# Minibinder substitutions against a DUF4019 domain-containing protein

The binder covers a face of a DUF4019 domain-containing protein from a Gammaproteobacteria bacterium, made up of a β-sheet, a tryptophan-bearing loop and an acidic helical edge. The starting minibinder has 74 residues and three helices. All structures and effects on binding described here are computed, not measured.

Target sequence: MEPIAVSRVSRRWGAKALAGAVLGTALWLLAGCGESNPEAERAAVAATVPILERLDAGDYDAVHAAASPFLKDEVPHDEWLAEVQALRGPLGAHESRAVGNTTYVNNPWGAPKGEYVIVSYDSRWQNGIIHENLSMQRQPNGAWRLAGYHAQQQ

Starting binder: DLAGIDLKTEEGRKALRRLFYRMMRRLQYRGRRGGSEAAEEMELLLRIYRNLSPEEQEKMMEMYRFFYMMFFNR

Predicted starting complex, target first:
Amino acid sequence: MEPIAVSRVSRRWGAKALAGAVLGTALWLLAGCGESNPEAERAAVAATVPILERLDAGDYDAVHAAASPFLKDEVPHDEWLAEVQALRGPLGAHESRAVGNTTYVNNPWGAPKGEYVIVSYDSRWQNGIIHENLSMQRQPNGAWRLAGYHAQQQ
Amino acid sequence: DLAGIDLKTEEGRKALRRLFYRMMRRLQYRGRRGGSEAAEEMELLLRIYRNLSPEEQEKMMEMYRFFYMMFFNR
């Protein structure tokens, strides 16, 4: 029984590593072939500025209230507050931010139809450096709204 | 159970989307237990993937790529 349990665990671990490698490799190979839309990307970047100002001011309720329906459906208000406070609270004072890559995605399968731009930032804080990704979604009226906010320490 | 996810329905697509979101969230969370919990979601996604047609596998990979970029775009 022990050899079967160990073998089963090892096979599950191996399958997880293989699947992760396959999915990661496929994504990596395809990422270089993405389409671009410079006008949409510039508009989305511009729209991130007031959102970041509100986030940096701690006005998290206002950011969620103005976000796209997609973000509100995926991240309810209380979950949003808990997540952004847990991420940003320990960082202390914000110091500087530099825009990085932008990635345009049109009609991604499995998400609401429409245009998305993921805007990346490298952000320096008193207690660390984080990489922020703001996913922007073009609304039917043409305005860009926040559809996701995710960051990780560097 | 998740062999029953039907990607032709909005409910099935939403269920898969939430699994990807949760896995990405745990991968981003490098704390004490995040890695092993992400591995559980990854195993579940692998089971779903294996049970899909080749066309549906390509769509699942597109969804994975989109959510991966939302979290980890460089």
């Amino acid at each position: 029984m022990e050899p079967i349990a160990v073998s089963r665990v090892s096979r599950r671990w191996g399958a997880k590593a293989l699947a992760g490698a396959v999915l990661g490799t496929a994504l990596w190979l395809l990422a270089g072939c993405g389409e671009s839309n410079p006008e949409a990307e510039r508009a989305a970047v511009a729209a991130t500025v007031p959102i970041l100002e509100r986030l940096d001011a701690g006005d998290y309720d206002a950011v969620h209230a103005a976000a796209s329906p997609f973000l509100k459906d995926e991240v309810p208000h209380d979950e949003w507050l808990a997540e952004v406070q847990a991420l940003r609270g320990p960082l202390g004072a914000h110091e500087s931010r530099a825009v990085g890559n932008t990635t345009y995605v049109n009609n991604p399968w499995g998400a609401p139809k429409g245009e998305y731009v993921i805007v990346s930032y490298d952000s320096r804080w008193q207690n660390g450096i984080i990489h922020e990704n703001l996913s922007m979604q073009r609304q039917p009226n043409g305005a860009w709204r926040l559809a996701g906010y995710h960051a990780q320490q560097q | 159970d998740l062999a029953g996810i039907d990607l032709k329905t909005e409910e099935g697509r939403k269920a898969l989307r939430r699994l990807f979101y949760r896995m990405m969230r745990r991968l981003q969370y490098r704390g004490r237990r995040g890695g092993s919990e992400a591995a559980e979601e990854m195993e579940l996604l692998l089971r779903i993937y294996r049970n899909l047609s080749p066309e549906e596998q390509e769509k699942m990979m597109e969804m994975y790529r989109f959510f991966y970029m939302m979290f980890f775009n460089r």

Each round is compared with the parent sequence, the best design up to that point. Substitutions are always in the binder.

## Round 1: Gln28Leu

Gln28, in helix 1, rests against target Ala151 and hydrogen-bonds to its backbone. The calculation is indifferent to leucine here. It touches target His150, Ala151 and Gln152, so broader packing may offset the lost bond. The parent sequence stays.

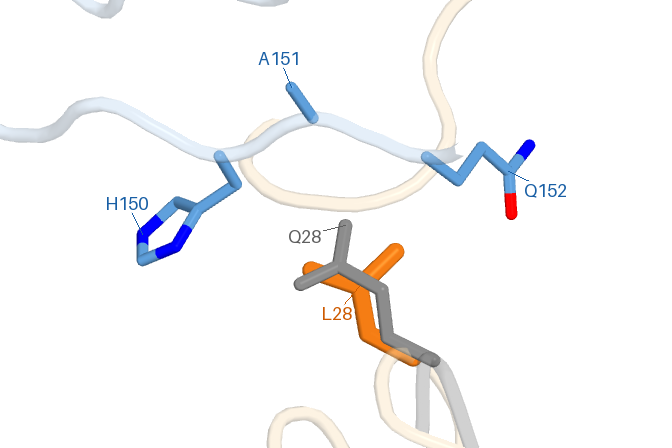
Gln28Leu beside target His150, Ala151 and Gln152, with the old side chain gray, the new one orange and target residues blue. Here and below, any dashes link polar atoms that lie close in one sampled model; the discussion ignores those that don't recur across predictions.

## Round 2: Leu7Glu/Arg17Met/Glu43Gln/Arg65Ala

Leu7 touches target Trp109, Arg65 touches target Leu30, and Glu43 has no stable partner. Arg17 lies against target Phe70, pairs with Glu74 and hydrogen-bonds to the Gly110 backbone. The set is neither favored nor disfavored, and is not kept. Met17 touches target Phe70 and Gly110 without the polar bonds, and Glu7 only grazes the tryptophan. The binder shifts, and new contacts from its Tyr21 and Arg25 may compensate.

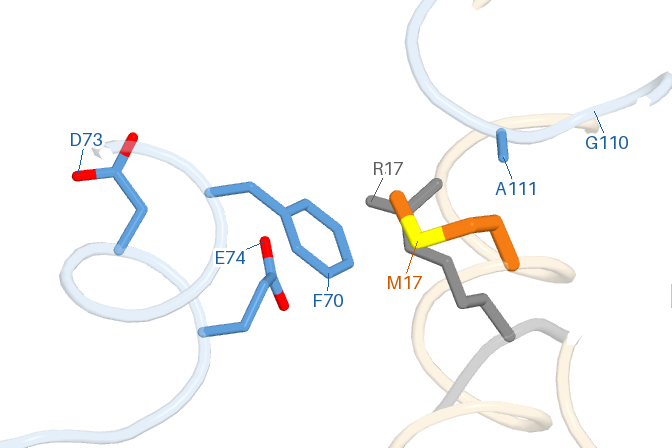
Arg17Met with target Phe70, Asp73, Glu74 and Gly110.

## Round 3: Glu43Ala

Glu43, in helix 2, makes no lasting contact with the target. Alanine leaves the prediction about level and is not adopted. It makes no contact either, suggesting that the charge here matters little.

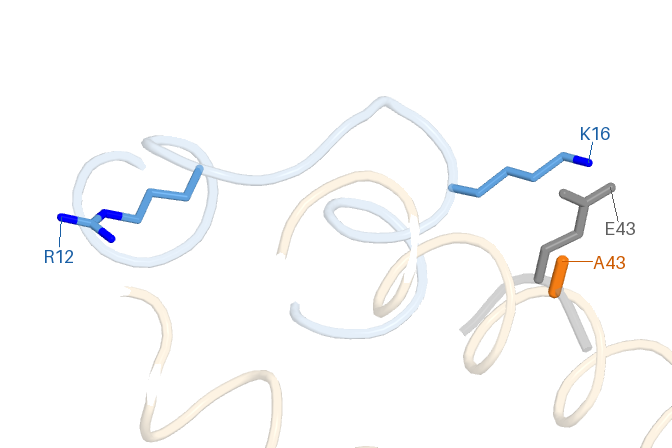
Glu43Ala near target Arg12 and Lys16.

## Round 4: Met61Val

Met61, in helix 3, leans on target Leu23. The calculation shows no real preference, so methionine stays. The shorter valine loses the contact, which appears dispensable.

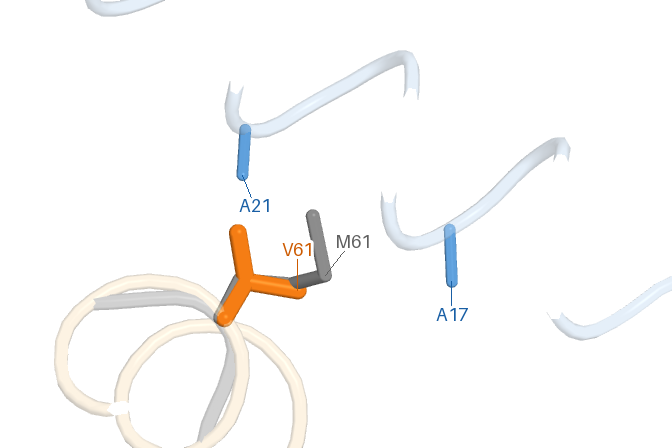
Met61Val near target Ala17 and Ala21, with the old binder laid onto the new pose.

## Round 5: Lys14Glu/Ala39Lys/Arg50His/Met69Phe

Lys14 forms a salt bridge with target Asp73, and Ala39 touches target Lys16. Arg50 has no partner, while Met69 brushes the sheet. This combination is disfavored and dropped. Glu14 and Lys39 lose their contacts, Phe69 makes only glancing ones, and the binder moves. Placing like charges near target Asp73 and Lys16 is a plausible cost, though neither change is tested alone.

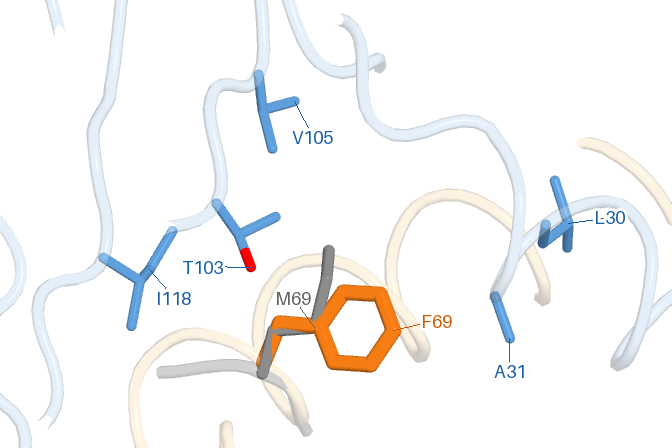
Met69Phe with target Leu30, Ala31, Thr103, Val105 and Ile118.

## Round 6: Glu43Ile

Glu43, which has no regular partner on the target, now becomes a branched hydrophobic residue. The result is essentially unchanged, as is the parent sequence. Like alanine and glutamine, isoleucine finds nothing to hold.

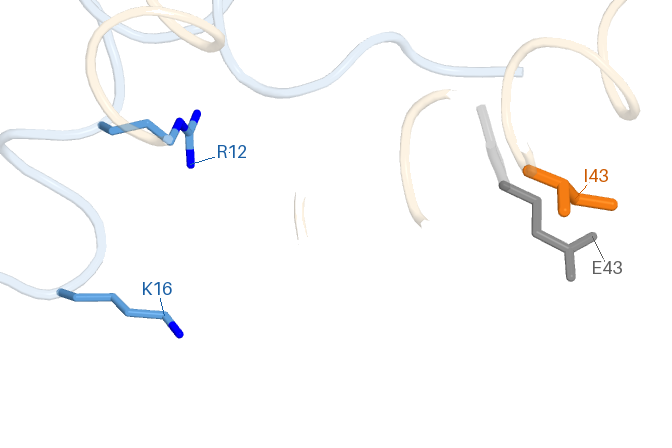
Glu43Ile near target Arg12 and Lys16.

## Round 7: Glu40Lys/Arg50Leu/Lys59Glu/Tyr64Arg

Glu40 and Arg50 do not engage the target, whereas Lys59 lies against its Trp109 and Tyr64 against its Leu23. The calculation disfavors the set, which is discarded. Glu59 still touches the tryptophan, but Arg64 has no partner and binder Glu62 loses its hydrogen bond to the Trp109 backbone. Either loss could contribute.

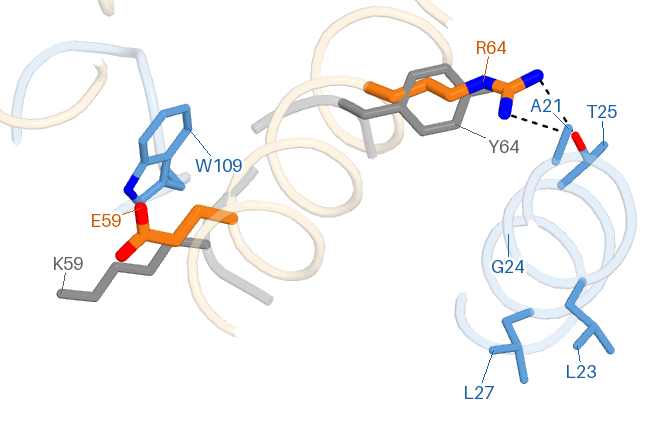
Tyr64Arg and Lys59Glu with target Leu23, Leu27 and Trp109.

## Round 8: Phe67Ala

Phe67, in helix 3, only grazes target Phe70. Alanine is favored by the calculation and joins the parent sequence. It has no stable target contact, and elsewhere binder Tyr21 leaves target His150 while binder Arg25 loses its salt bridge to target Glu83. The contacts do not explain the gain, although removing a bulky ring may let the helices settle better.

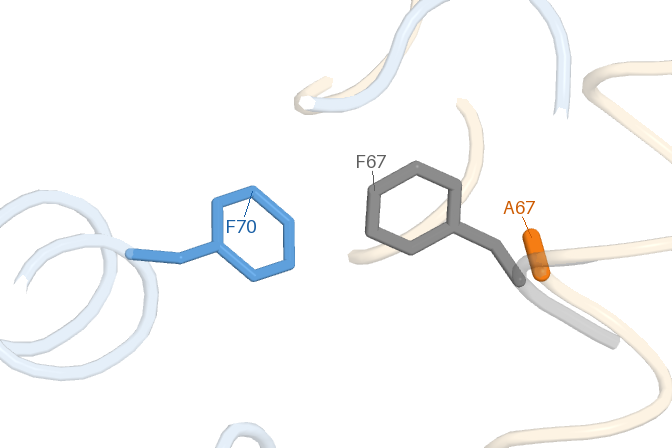
Phe67Ala beside target Phe70.

## Round 9: Arg13Ser/Arg17Met/Leu46Phe/Tyr64Phe

Arg13 touches target Trp109, and Arg17 spans target Phe70, Glu74 and Gly110. Leu46 brushes target Ala19, and Tyr64 meets target Leu23. Against the new parent sequence these substitutions are disfavored, and none is kept. Met17 retains only target Gly110, Phe64 moves to target Thr25, and the shifted binder loses the bridge from its Lys14 to target Asp73. Since Arg17Met was tolerated in round 2, it cannot simply take the blame.

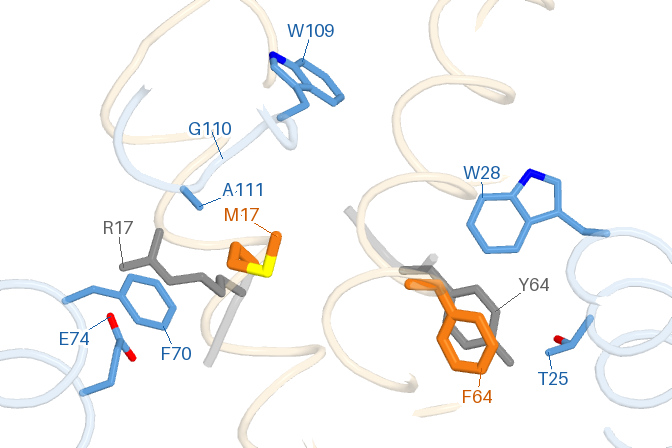
Arg17Met and Tyr64Phe with target Thr25, Phe70, Glu74 and Gly110.

## Round 10: Leu7Ile/Arg18Lys/Lys59Gln/Tyr64Phe

Leu7 and Lys59 flank target Trp109, and Tyr64 rests on target Leu23. Arg18 bonds to the target's Asp73 backbone and pairs with its Glu74. Although chemically conservative, the set is disfavored and left behind. The tryptophan contacts persist, Lys18 moves its salt bridge to target Asp73, and Phe64 only skims target Leu27. Binder Arg25 even gains salt bridges, so the contacts offer no clear cause.

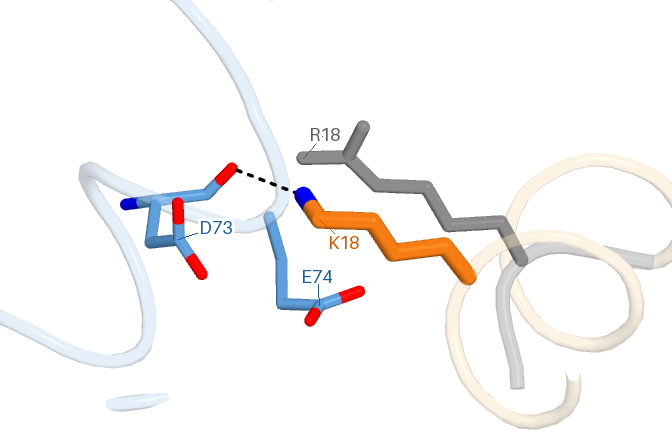
Arg18Lys with target Asp73 and Glu74.

## Round 11: Gly4Ala/Ala38Gly/Tyr64Phe/Met70Leu

Gly4 and Ala38 have no target partners. Tyr64 touches target Leu23, and Met70 sits on target Ser135 in the sheet. The calculation strongly disfavors this variant, so the parent sequence stands. Phe64 loses contact, and Leu70 lies against target Gly148, Tyr149 and His150. It also takes over the backbone hydrogen bond to target Asn133 from binder Phe71. This suggests that the end of helix 3 is reseated less suitably, though glycine could also weaken helix 2.

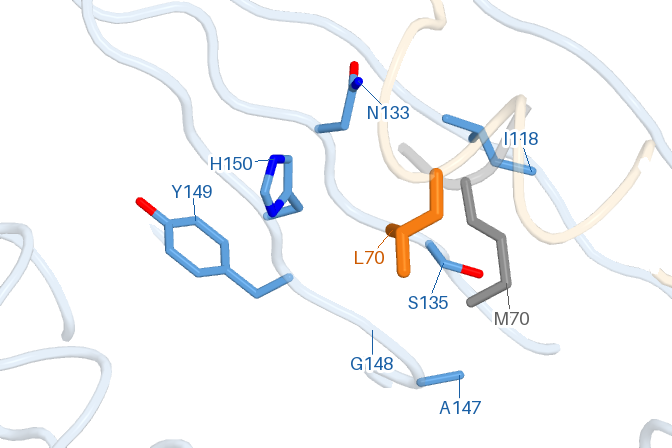
Met70Leu with target Asn133, Ser135, Gly148, Tyr149 and His150.

## Round 12: Lys59Asn

Lys59, in helix 3, lies alongside target Trp109. Asparagine makes no appreciable difference to the calculation and is not taken up in this round. It keeps the contact, so a positive charge seems unnecessary beside this ring.

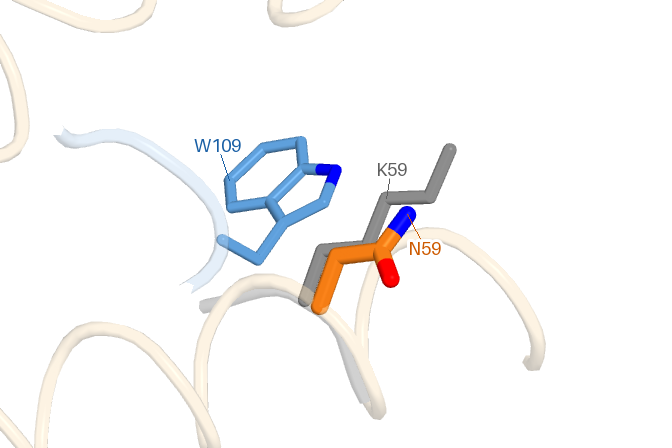
Lys59Asn beside target Trp109.

## Round 13: Gln28Leu

In the parent sequence carrying Ala67, Gln28 touches target Ala151 and Gln152 and bonds to the Ala151 backbone. Leucine again comes out about even, and glutamine stays for this round. Leu28 holds only target Gln152, further evidence that the hydrogen bond is expendable.

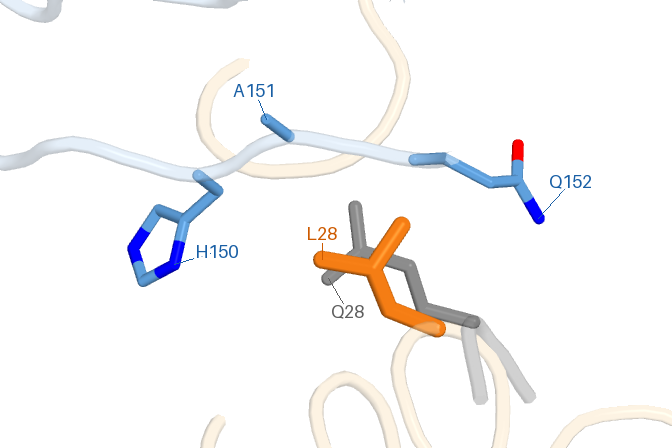
Gln28Leu with target His150, Ala151 and Gln152.

## Round 14: Glu62Asp

Glu62 rests against target Trp109 and hydrogen-bonds to its backbone. Shortening it is neutral in the calculation, leaving the parent sequence as it is. Aspartate preserves both interactions, which probably explains the tolerance.

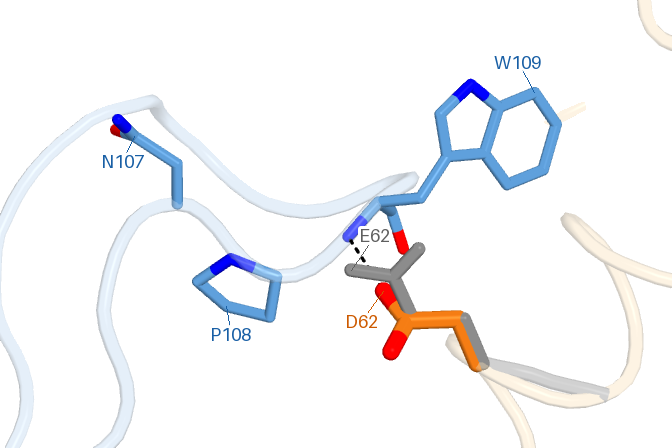
Glu62Asp with target Asn107, Pro108 and Trp109.

## Round 15: Leu7Met/Glu40Lys/Tyr68Trp/Met70Tyr

Leu7 touches target Trp109 and Met70 touches target Ser135, while Glu40 and Tyr68 have no stable partners here. The variant is heavily disfavored and set aside. Met7 keeps its contact, and Lys40 and Trp68 gain none. Tyr70 spreads across target Ser135, Gly148, Tyr149 and His150 and bonds to Asn133 and the Tyr149 backbone. As in round 11, a large drop accompanies replacement of Met70, hinting that its flexible, unbranched chain suits the sheet, though other substitutions confound both rounds.

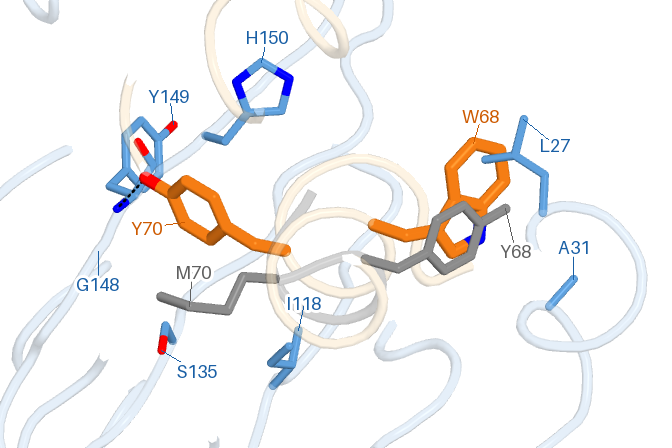
Met70Tyr and Tyr68Trp with target Leu27, Ser135, Gly148, Tyr149 and His150.

## Round 16: Tyr21Phe/Gln28Leu/Lys59Asn/Glu62Asp

Tyr21, in helix 1, lightly brushes target Phe70 and Glu74. Gln28 meets target Ala151 and Gln152, and Lys59 and Glu62 both contact target Trp109. The calculation favors the combination, which becomes the parent sequence. Phe21 sits firmly against target Phe70 and Glu74, Leu28 touches target His150 and Gln152, and Asn59 and Asp62 keep the tryptophan contacts. Binder Arg25 regains its bridge to target Glu83. Losing the hydroxyl may let ring 21 pack closer, but Tyr21Phe is never tested alone, and the individually neutral substitutions may help in combination.

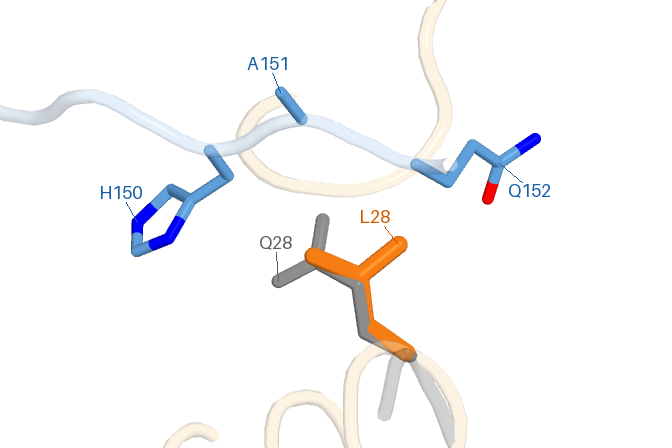
Gln28Leu with target His150, Ala151 and Gln152, with the old binder laid onto the new pose.

## The best design

The best design carries Tyr21Phe/Gln28Leu/Lys59Asn/Glu62Asp/Phe67Ala. It is favored over the start, and its interface is predicted with confidence.

Final binder: DLAGIDLKTEEGRKALRRLFFRMMRRLLYRGRRGGSEAAEEMELLLRIYRNLSPEEQENMMDMYRFAYMMFFNR

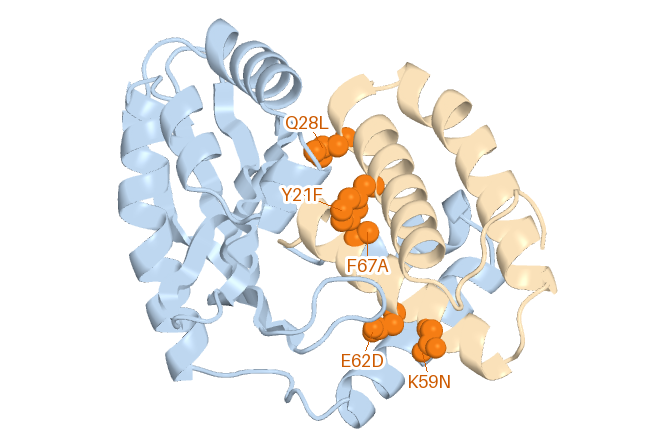
The whole final complex, with the target pale blue, the binder pale orange and side chains that differ from the start as orange spheres.

## What this target wants

The predictions favor a binder that surrounds target Trp109, using Leu7, Arg13, Asn59, Asp62 and Met63. Position 59 can be lysine or asparagine, and either acidic residue at 62 reaches the loop backbone. Positive side chains at binder positions 14, 17, 18 and 25 complement target Asp73, Glu74 and Glu83, with Phe21 supplying an aromatic partner for target Phe70.

On the sheet, the favored designs keep hydrophobic Phe66, Met70 and Phe71, followed by Asn73, which hydrogen-bonds to the target's strands. Position 67 is better as alanine than phenylalanine, while positions 28, 43 and 61 tolerate the substitutions tried.

The predictions argue most strongly against sets that replace Met70, and also against those that replace Tyr64 or reverse the charge at Lys14, although none of these changes is isolated. Extra contacts alone do not make a design more favored.